Substitutions in a minibinder against a viral helicase domain

The target was the SF3 helicase domain of the genome polyprotein of European brown hare syndrome virus.

Target sequence: QKVVADIHTLVLGKINMTKQRPQPVAVVFKGAPGIGKTYLVHRLAKDLGCPHPSNINFGLDHFDSYTGEDVAIADEFNTSGDERWVELFIQMVNTNPCPLNCDKVENKNKVFSSKYLLCTTNSSMVLNATHPRATAFYRRVIIVDVRNKAVEGWQSTRHGS

Starting binder sequence: HPSKDEVAMMMADEAQRRLLKRLEVARREAAGLPPPPGPPMQALSPEQTRLLEEIIRRLNELAEELRRQQ

Computed backbone of the complex, before any changes:
């Protein structure tokens, strides 16, 4: 019985490390700080049937906290100055397996498996167009700019500026 | 001044509009039509299209819910 369970675990781990997957849908919500982007993204995750979405912090070296829910959320996803997030993002939004570095042995063979990657940023420029990987990044992602005239007009008239 | 829910409604409406434009591009490509002008975009798989349609539907429902609460 234990041997059968151990074999199932080994087989599932092997399958995950070599198995192709559907490419996830990646959406970046960009806009001014404090307008509620994170609230919207969490509400959307709940409505997608994922009330406790996984969190991705591209600034970390290890992803032991990633739990593999159908929705992964990355708040302020592009704030690392060394832009280390870029290559991992491209690997996540792909059909090939995306192994995640983990610190603990029990988290060995973890892969990114979410169907949605929902990101927020306060940056006006998500990734500089001159970055060597910019084409690969921008062709994969859908960017929603919530700073458009309708939203910004509402904020502008409120402050009288 | 708008409440948190009013701002969320406006953002959900804007997100829905942007994602519908992306879906239109995907549908034109699937029909063999030329892409609209602009940067090249990766073709969407059938599963990505389904996921995109789902998130658009949920954004619409969220915006409608928040609108009714106003």
């Amino acid at each position: 019985q234990k041997v059968v369970a151990d074999i199932h675990t080994l087989v599932l781990g092997k399958i995950n490390m070599t198995k192709q997957r559907p490419q996830p849908v990646a959406v970046v919500f960009k806009g001014a700080p404090g307008i509620g982007k994170t609230y919207l993204v969490h509400r959307l995750a709940k409505d997608l049937g994922c009330p406790h979405p996984s969190n991705i912090n591209f600034g970390l070296d290890h992803f032991d906290s990633y739990t593999g829910e159908d929705v992964a959320i990355a708040d302020e996803f592009n704030t690392s100055g060394d832009e280390r997030w870029v290559e991992l993002f491209i690997q996540m939004v792909n059909t090939n397996p995306c192994p995640l570095n983990c610190d603990k042995v029990e988290n060995k063979n973890k892969v990114f498996s979410s169907k949605y990657l929902l990101c927020t940023t306060n940056s006006s420029m998500v990734l500089n167009a001159t970055h060597p990987r910019a084409t690969a990044f921008y062709r994969r992602v859908i960017i929603v700019d919530v700073r458009n005239k309708a939203v910004e007009g509402w904020q502008s008239t409120r402050h009288g500026s | 001044h708008p409440s948190k829910d009013e701002v969320a409604m406006m953002m959900a409406d804007e997100a829905q509009r942007r994602l519908l434009k992306r879906l239109e591009v995907a549908r034109r490509e699937a029909a063999g039509l030329p892409p609209p002008p602009g940067p090249p975009m990766q073709a969407l798989s059938p599963e990505q299209t389904r996921l995109l349609e789902e998130i658009i539907r949920r954004l619409n429902e969220l915006a409608e819910e928040l609108r009714r609460q106003q």

All structures and binding changes described here were computed predictions, and none was measured.

The first design carried R22L+Q48Y, which was predicted to make the binder hold the target far less tightly than the starting sequence did. In the binder's first helix, Leu22 gave up the contact Arg22 had made with target Ile142. In the second helix, Tyr48 stayed against target Gln23 and Val25 but lacked the glutamine's hydrogen bond to the Pro24 backbone. The binder also shifted, and either substitution could have been responsible.

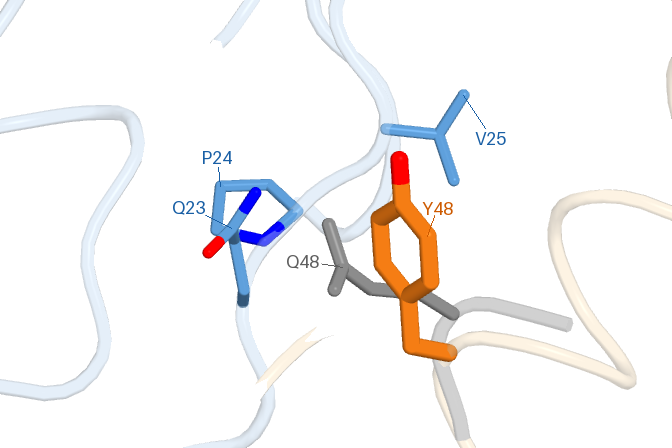
Q48Y beside target Gln23, Pro24 and Val25, with the old side chain in gray, the new one in orange and target residues in blue. These views use one predicted model apiece and draw its polar contacts as dashes; the text counts only contacts that most of the models share.

R58Y in the second helix, when compared with the incumbent, produced much looser predicted binding. Tyrosine still lay against target Asp47 and Leu48, but the arginine's hydrogen bond to the Asp47 backbone was gone. A flexible, positively charged hydrogen-bond donor probably suited this acidic site better than a rigid ring.

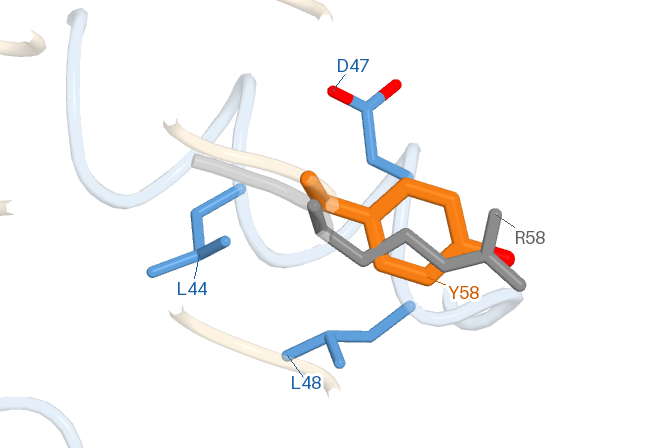
R58Y with target Leu44, Asp47 and Leu48.

With M11K+R58I applied, binding was expected to be greatly reduced, and the binder could not be placed reliably. Met11, in the first helix, had nestled among target Ile35, Gly36, Lys37, Leu40 and Val146. Lysine presumably brought a charge into these largely nonpolar surroundings, while isoleucine could not supply the side-chain hydrogen bond of binder Arg58.

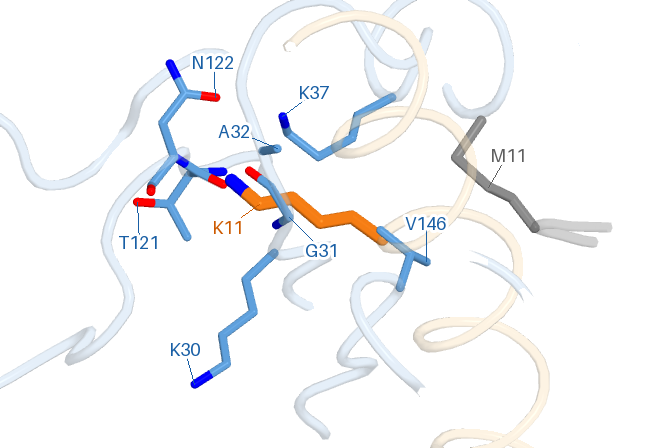
M11K laid onto the earlier pose, with target residues including Lys37 and Val146.

M10V+E65Q made the binder far less adherent in the model, again leaving its position uncertain. Binder Met10 had rested on target Val151 and Trp154, and binder Glu65 had formed a salt bridge with target Arg43. Valine is shorter and less favorable in a helix, and glutamine is uncharged, so both were plausible causes.

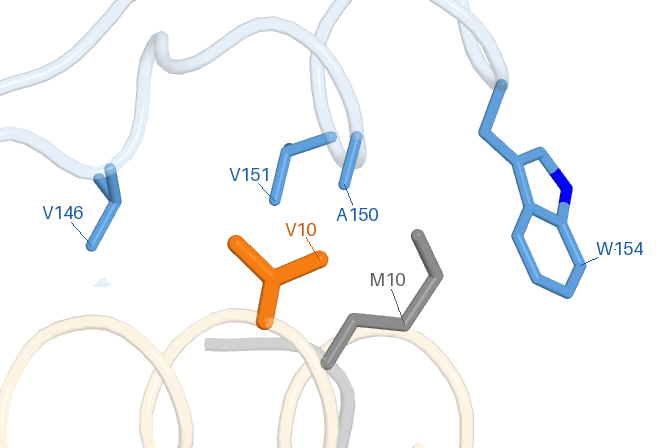
M10V laid onto the earlier pose, with target Val146, Ala150, Val151 and Trp154.

M11P, set against the incumbent, gave much weaker predicted binding and no dependable complex. Proline lacks the backbone amide hydrogen that a helix needs, so it probably distorted the first helix as well as removing the methionine's reach toward target Leu40 and Val146.

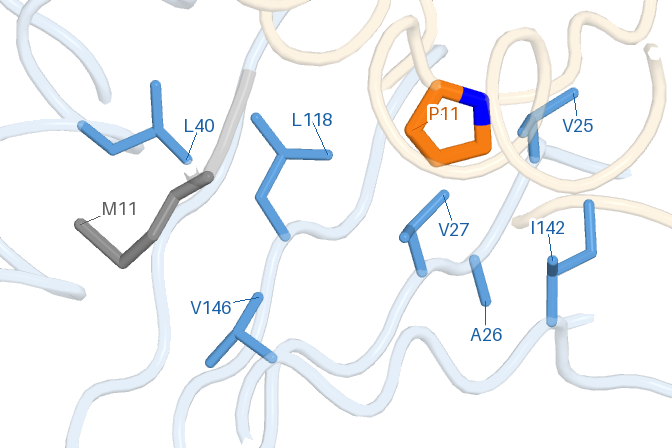
M11P laid onto the earlier pose, with target residues including Leu40, Ile142 and Val146.

With M10D+Q42Y in place, modelled binding was reduced. Binder Asp10 exchanged nonpolar contact with target Val151 and Trp154 for a hydrogen bond to the Ala150 backbone. In the loop between the binder's helices, Gln42 had hydrogen-bonded to target Gln23 and, backbone to backbone, to Arg139. Tyr42 merely leaned on Arg139 and Arg140. The new contacts apparently did not repay the losses at the two sites.

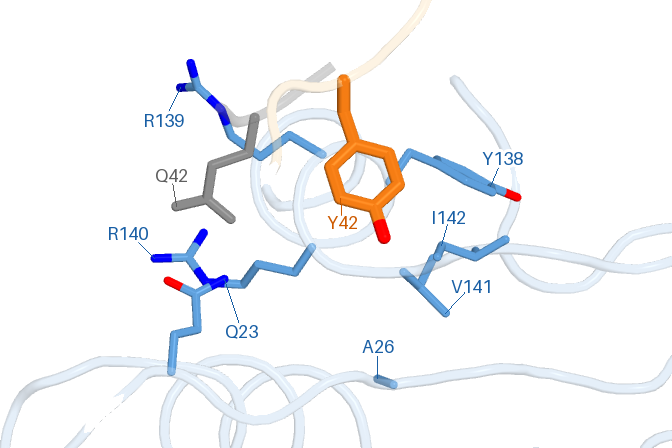
Q42Y with target residues including Gln23, Arg139 and Arg140.

Put simply, M11V was predicted to make the binder stick less tightly. Valine kept target Leu40 and Val146 but no longer reached Ile35, Gly36 or Lys37, and binder Arg18 lost its hydrogen bond to the target Ile143 backbone. This suggested that position 11 needed length as well as hydrophobicity.

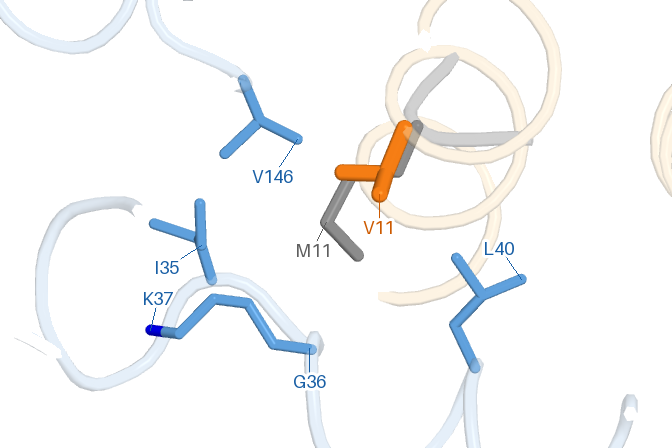
M11V with target Ile35, Gly36, Lys37, Leu40 and Val146.

L59G+L62M, relative to the incumbent, produced far looser computed binding, with no trustworthy placement. These second-helix leucines had covered target Leu44 and Arg43, respectively. Glycine removes the side chain and destabilizes helices, making it the likelier cause, although the milder change to methionine was not tested alone.

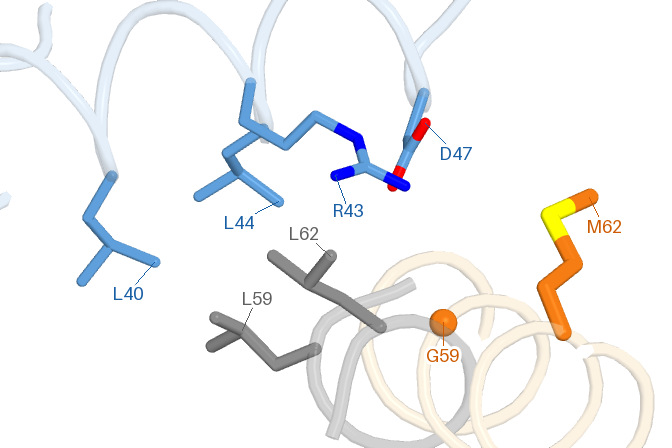
L59G+L62M laid onto the earlier pose, with target Leu40, Arg43, Leu44 and Asp47.

With Q42W applied, predicted binding fell sharply, and the model did not settle on a complex. The large indole may have been difficult to accommodate where the binder's loop had approached target Gln23 and Arg139, an interpretation consistent with the earlier design containing tyrosine there.

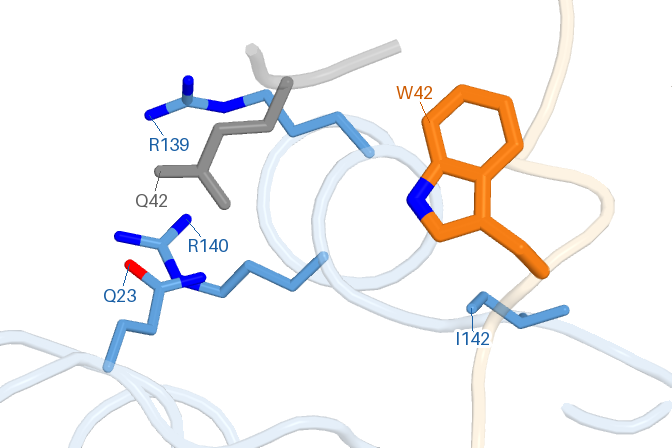
Q42W laid onto the earlier pose, with target Gln23, Arg139, Arg140 and Ile142.

R18Q made the binder grip the target more tightly in the prediction, and this design became the incumbent. Arg18, in the first helix, had lain over target Ile142 and Val144 and hydrogen-bonded to the Ile143 backbone. Gln18 sat further along the same strand, against Val144 and Asp145, and bonded to the Asp145 backbone. Binder Leu19 moved from target Ile142 to Val144, and binder Glu54 gained contact with target Leu48. A shorter, neutral amide may have fitted the strand better, although the R58Y design had gained a similar bond without overall benefit.

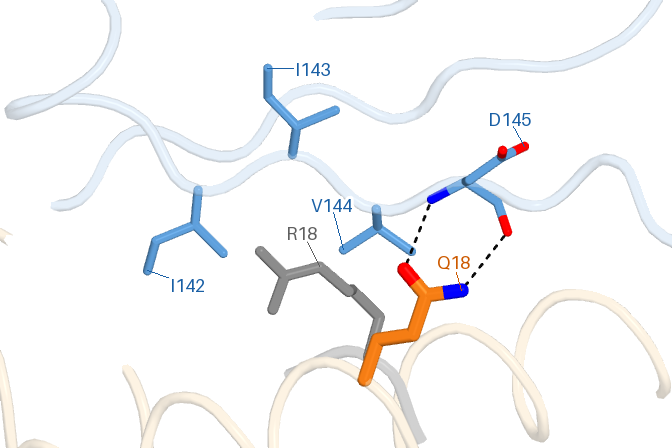
R18Q with target Ile142, Ile143, Val144 and Asp145.

Q42L+L51R, when compared with the new incumbent, produced roughly equivalent predicted binding and was not retained. Binder Gln42 had by then only rested against target Arg139, whereas Leu42 also touched Arg140 and restored the backbone hydrogen bond to Arg139. In the second helix, Arg51 met target Val25, Lys115 and Tyr116 as leucine had, presumably through the nonpolar stem of its side chain.

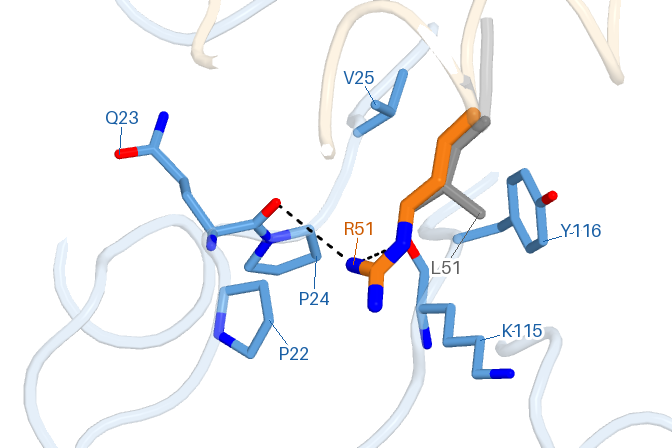
L51R with target residues including Val25, Lys115 and Tyr116.

With Q42E applied, binding was expected to be maintained, and the incumbent stood. Glutamate lay against target Arg139 as glutamine had, forming no salt bridge despite the opposite charges. Size therefore seemed to matter more than charge at this loop position.

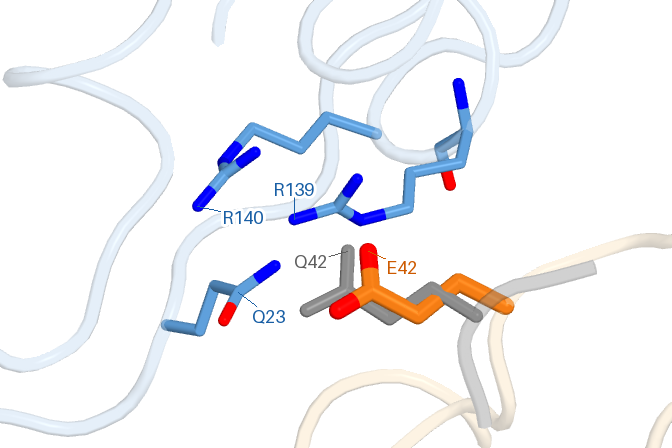
Q42E with target Gln23, Arg139 and Arg140.

M11V+R22H was predicted to loosen the binder's hold. Binder His22 preserved the arginine's contact with target Ile142, whereas Val11 again fell short of target Ile35, Gly36 and Lys37. Since M11V alone had been unfavorable earlier, it probably accounted for at least part of the decline.

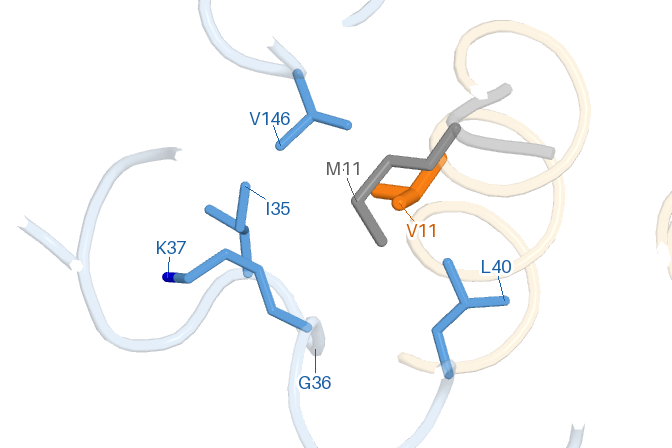
M11V with target Ile35, Gly36, Lys37, Leu40 and Val146.

V7I+L51Q gave modelled binding comparable to that of the incumbent and was set aside. In the first helix, Ile7 touched target Ile35, whereas valine had touched Trp154. Binder Gln51 stayed against target Val25 and Tyr116 and hydrogen-bonded to the Lys115 backbone. As with arginine, the site appeared to accept a polar residue with enough chain to cover its nonpolar surface.

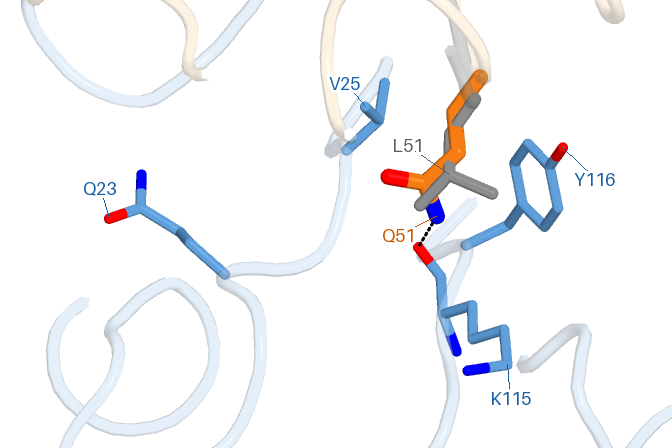
L51Q with target Gln23, Val25, Lys115 and Tyr116.

With Q18H introduced, predicted binding was reduced. Histidine remained against target Val144 and Asp145 but made no hydrogen bond to the Asp145 backbone, and contacts gained elsewhere did not compensate. The ring was presumably less able than a flexible amide to orient toward the strand.

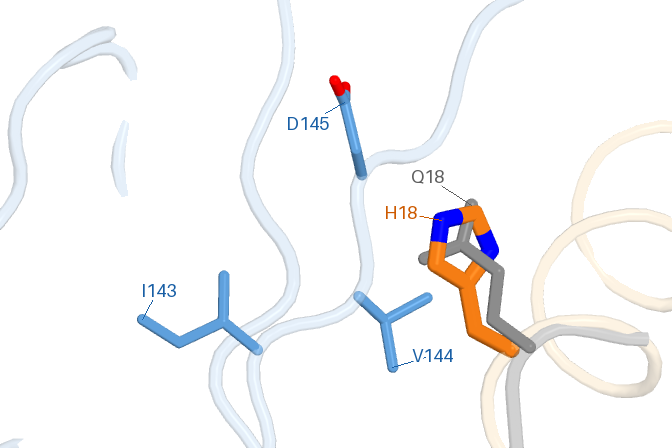
Q18H with target Ile143, Val144 and Asp145.

L19Y+M41L was predicted to make the binder stick more tightly, and it joined R18Q in the incumbent. The substituted residues' own contacts did not explain the gain. Binder Tyr19 lost the leucine's contact with target Val144 and found no stable partner, while Leu41, replacing a loop methionine with no consistent contact, only grazed target Tyr138 and Arg139. The binder did shift, however. Its Val7 and Ala8 settled on target Leu40 and its Met10 on Val146, while some contacts with target Tyr39 and Ile35 were lost. The benefit may have come from this reseating, which could not be assigned to either substitution alone.

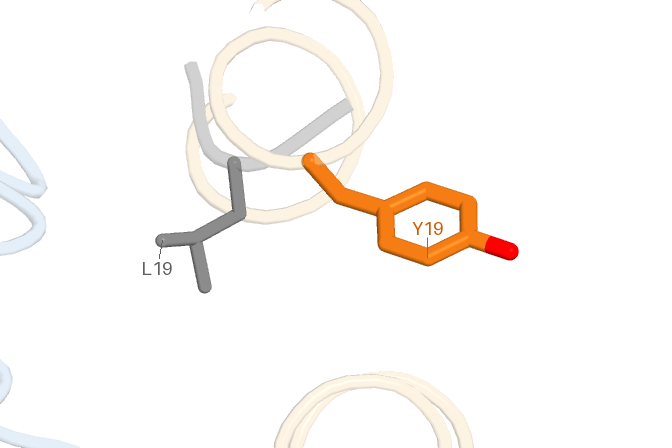
L19Y, with the old binder laid onto the new pose and no target residue near enough to draw.

L59I+E65I, when compared with that incumbent, produced much looser predicted binding and no reliable pose. Binder Leu59 had fitted against target Phe29 and Leu44, where a side chain branching nearer the backbone may have packed poorly. Isoleucine at binder position 65 also removed the charge that paired with target Arg43, and the two effects could not be separated.

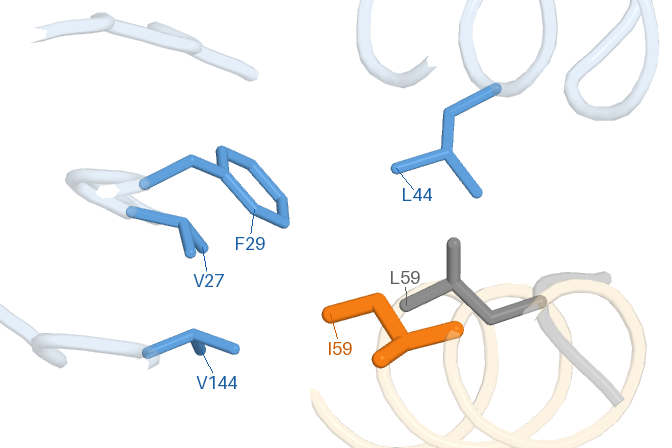
L59I laid onto the earlier pose, with target Val27, Phe29, Leu44 and Val144.

With H1Q+E29L applied, computed binding was essentially unchanged, and neither substitution was kept. At the binder's amino terminus, glutamine traded the histidine's contact with target Ile35 for a hydrogen bond to the Gly34 backbone. Binder position 29, in the first helix, had no persistent contact as either residue, so both sites seemed peripheral.

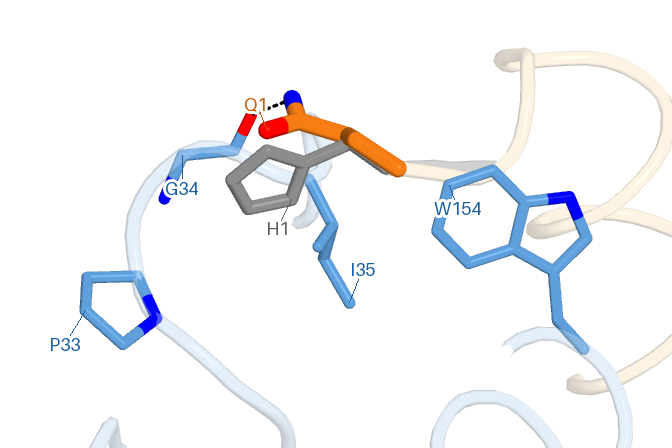
H1Q with target Pro33, Gly34, Ile35 and Trp154.

M10P left the binder far less adherent in the prediction. Proline lost the methionine's contacts with target Val146 and Val151, and the binder moved, its Lys4 leaving target Tyr39 and its Val7 leaving Ile35 and Leu40. As at position 11, proline probably disrupted the helix that presented these side chains.

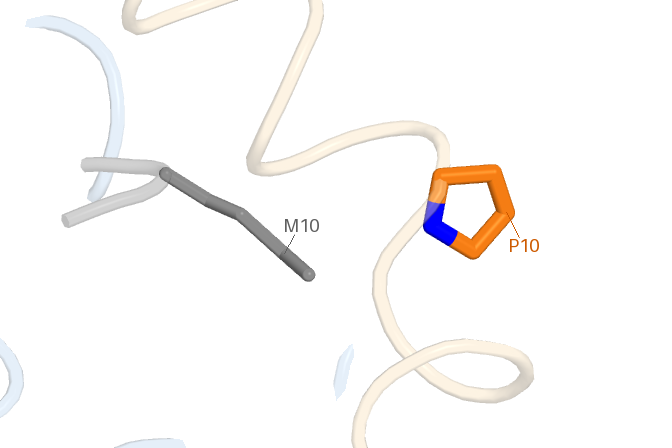
M10P, with the old binder laid onto the new pose and no target residue near enough to draw.

The best design overall was therefore R18Q+L19Y+M41L, which had a confidently modelled interface and was predicted to bind far better than the starting binder.

Final binder sequence: HPSKDEVAMMMADEAQRQYLKRLEVARREAAGLPPPPGPPLQALSPEQTRLLEEIIRRLNELAEELRRQQ

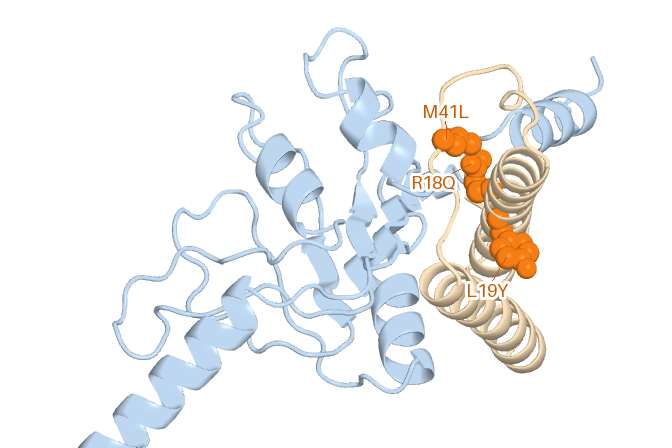
The final complex, with the target in pale blue, the binder in pale orange and the side chains that differ from the start as orange spheres.

Taken together, the predictions favored two intact helices laying nonpolar side chains across the target. In the first, a long hydrophobic residue was preferred at position 11, where methionine finally contacted target Phe29, Lys37, Leu40, Val144 and Val146, supported by binder Val7, Ala8 and Met10. Glutamine was preferred to arginine or histidine at position 18, although after the shift it lay on target Ile142 without its earlier hydrogen bond. Polar anchoring came instead from binder Glu14, bonded to target Asn148, and binder Arg22, bonded to the backbone of target Arg139 and Val141. Binder Tyr19 and Leu41 were favored as a pair, apparently indirectly.

In the second helix, the predictions favored arginine at position 58 for the target Asp47 backbone. On the weaker evidence of paired substitutions, they also favored keeping binder Gln48 by target Pro24, Leu59 on target Phe29 and Leu44, Leu62 on target Leu40 and Arg43, and Glu65 opposite Arg43. Binder positions 1, 29 and 51 appeared tolerant, and loop position 42 accepted medium-sized residues. The changes to avoid were proline in the first helix, a shorter side chain at position 11, tryptophan at 42 and tyrosine at 58, and probably also charge at 11, tyrosine at 42 and glycine at 59.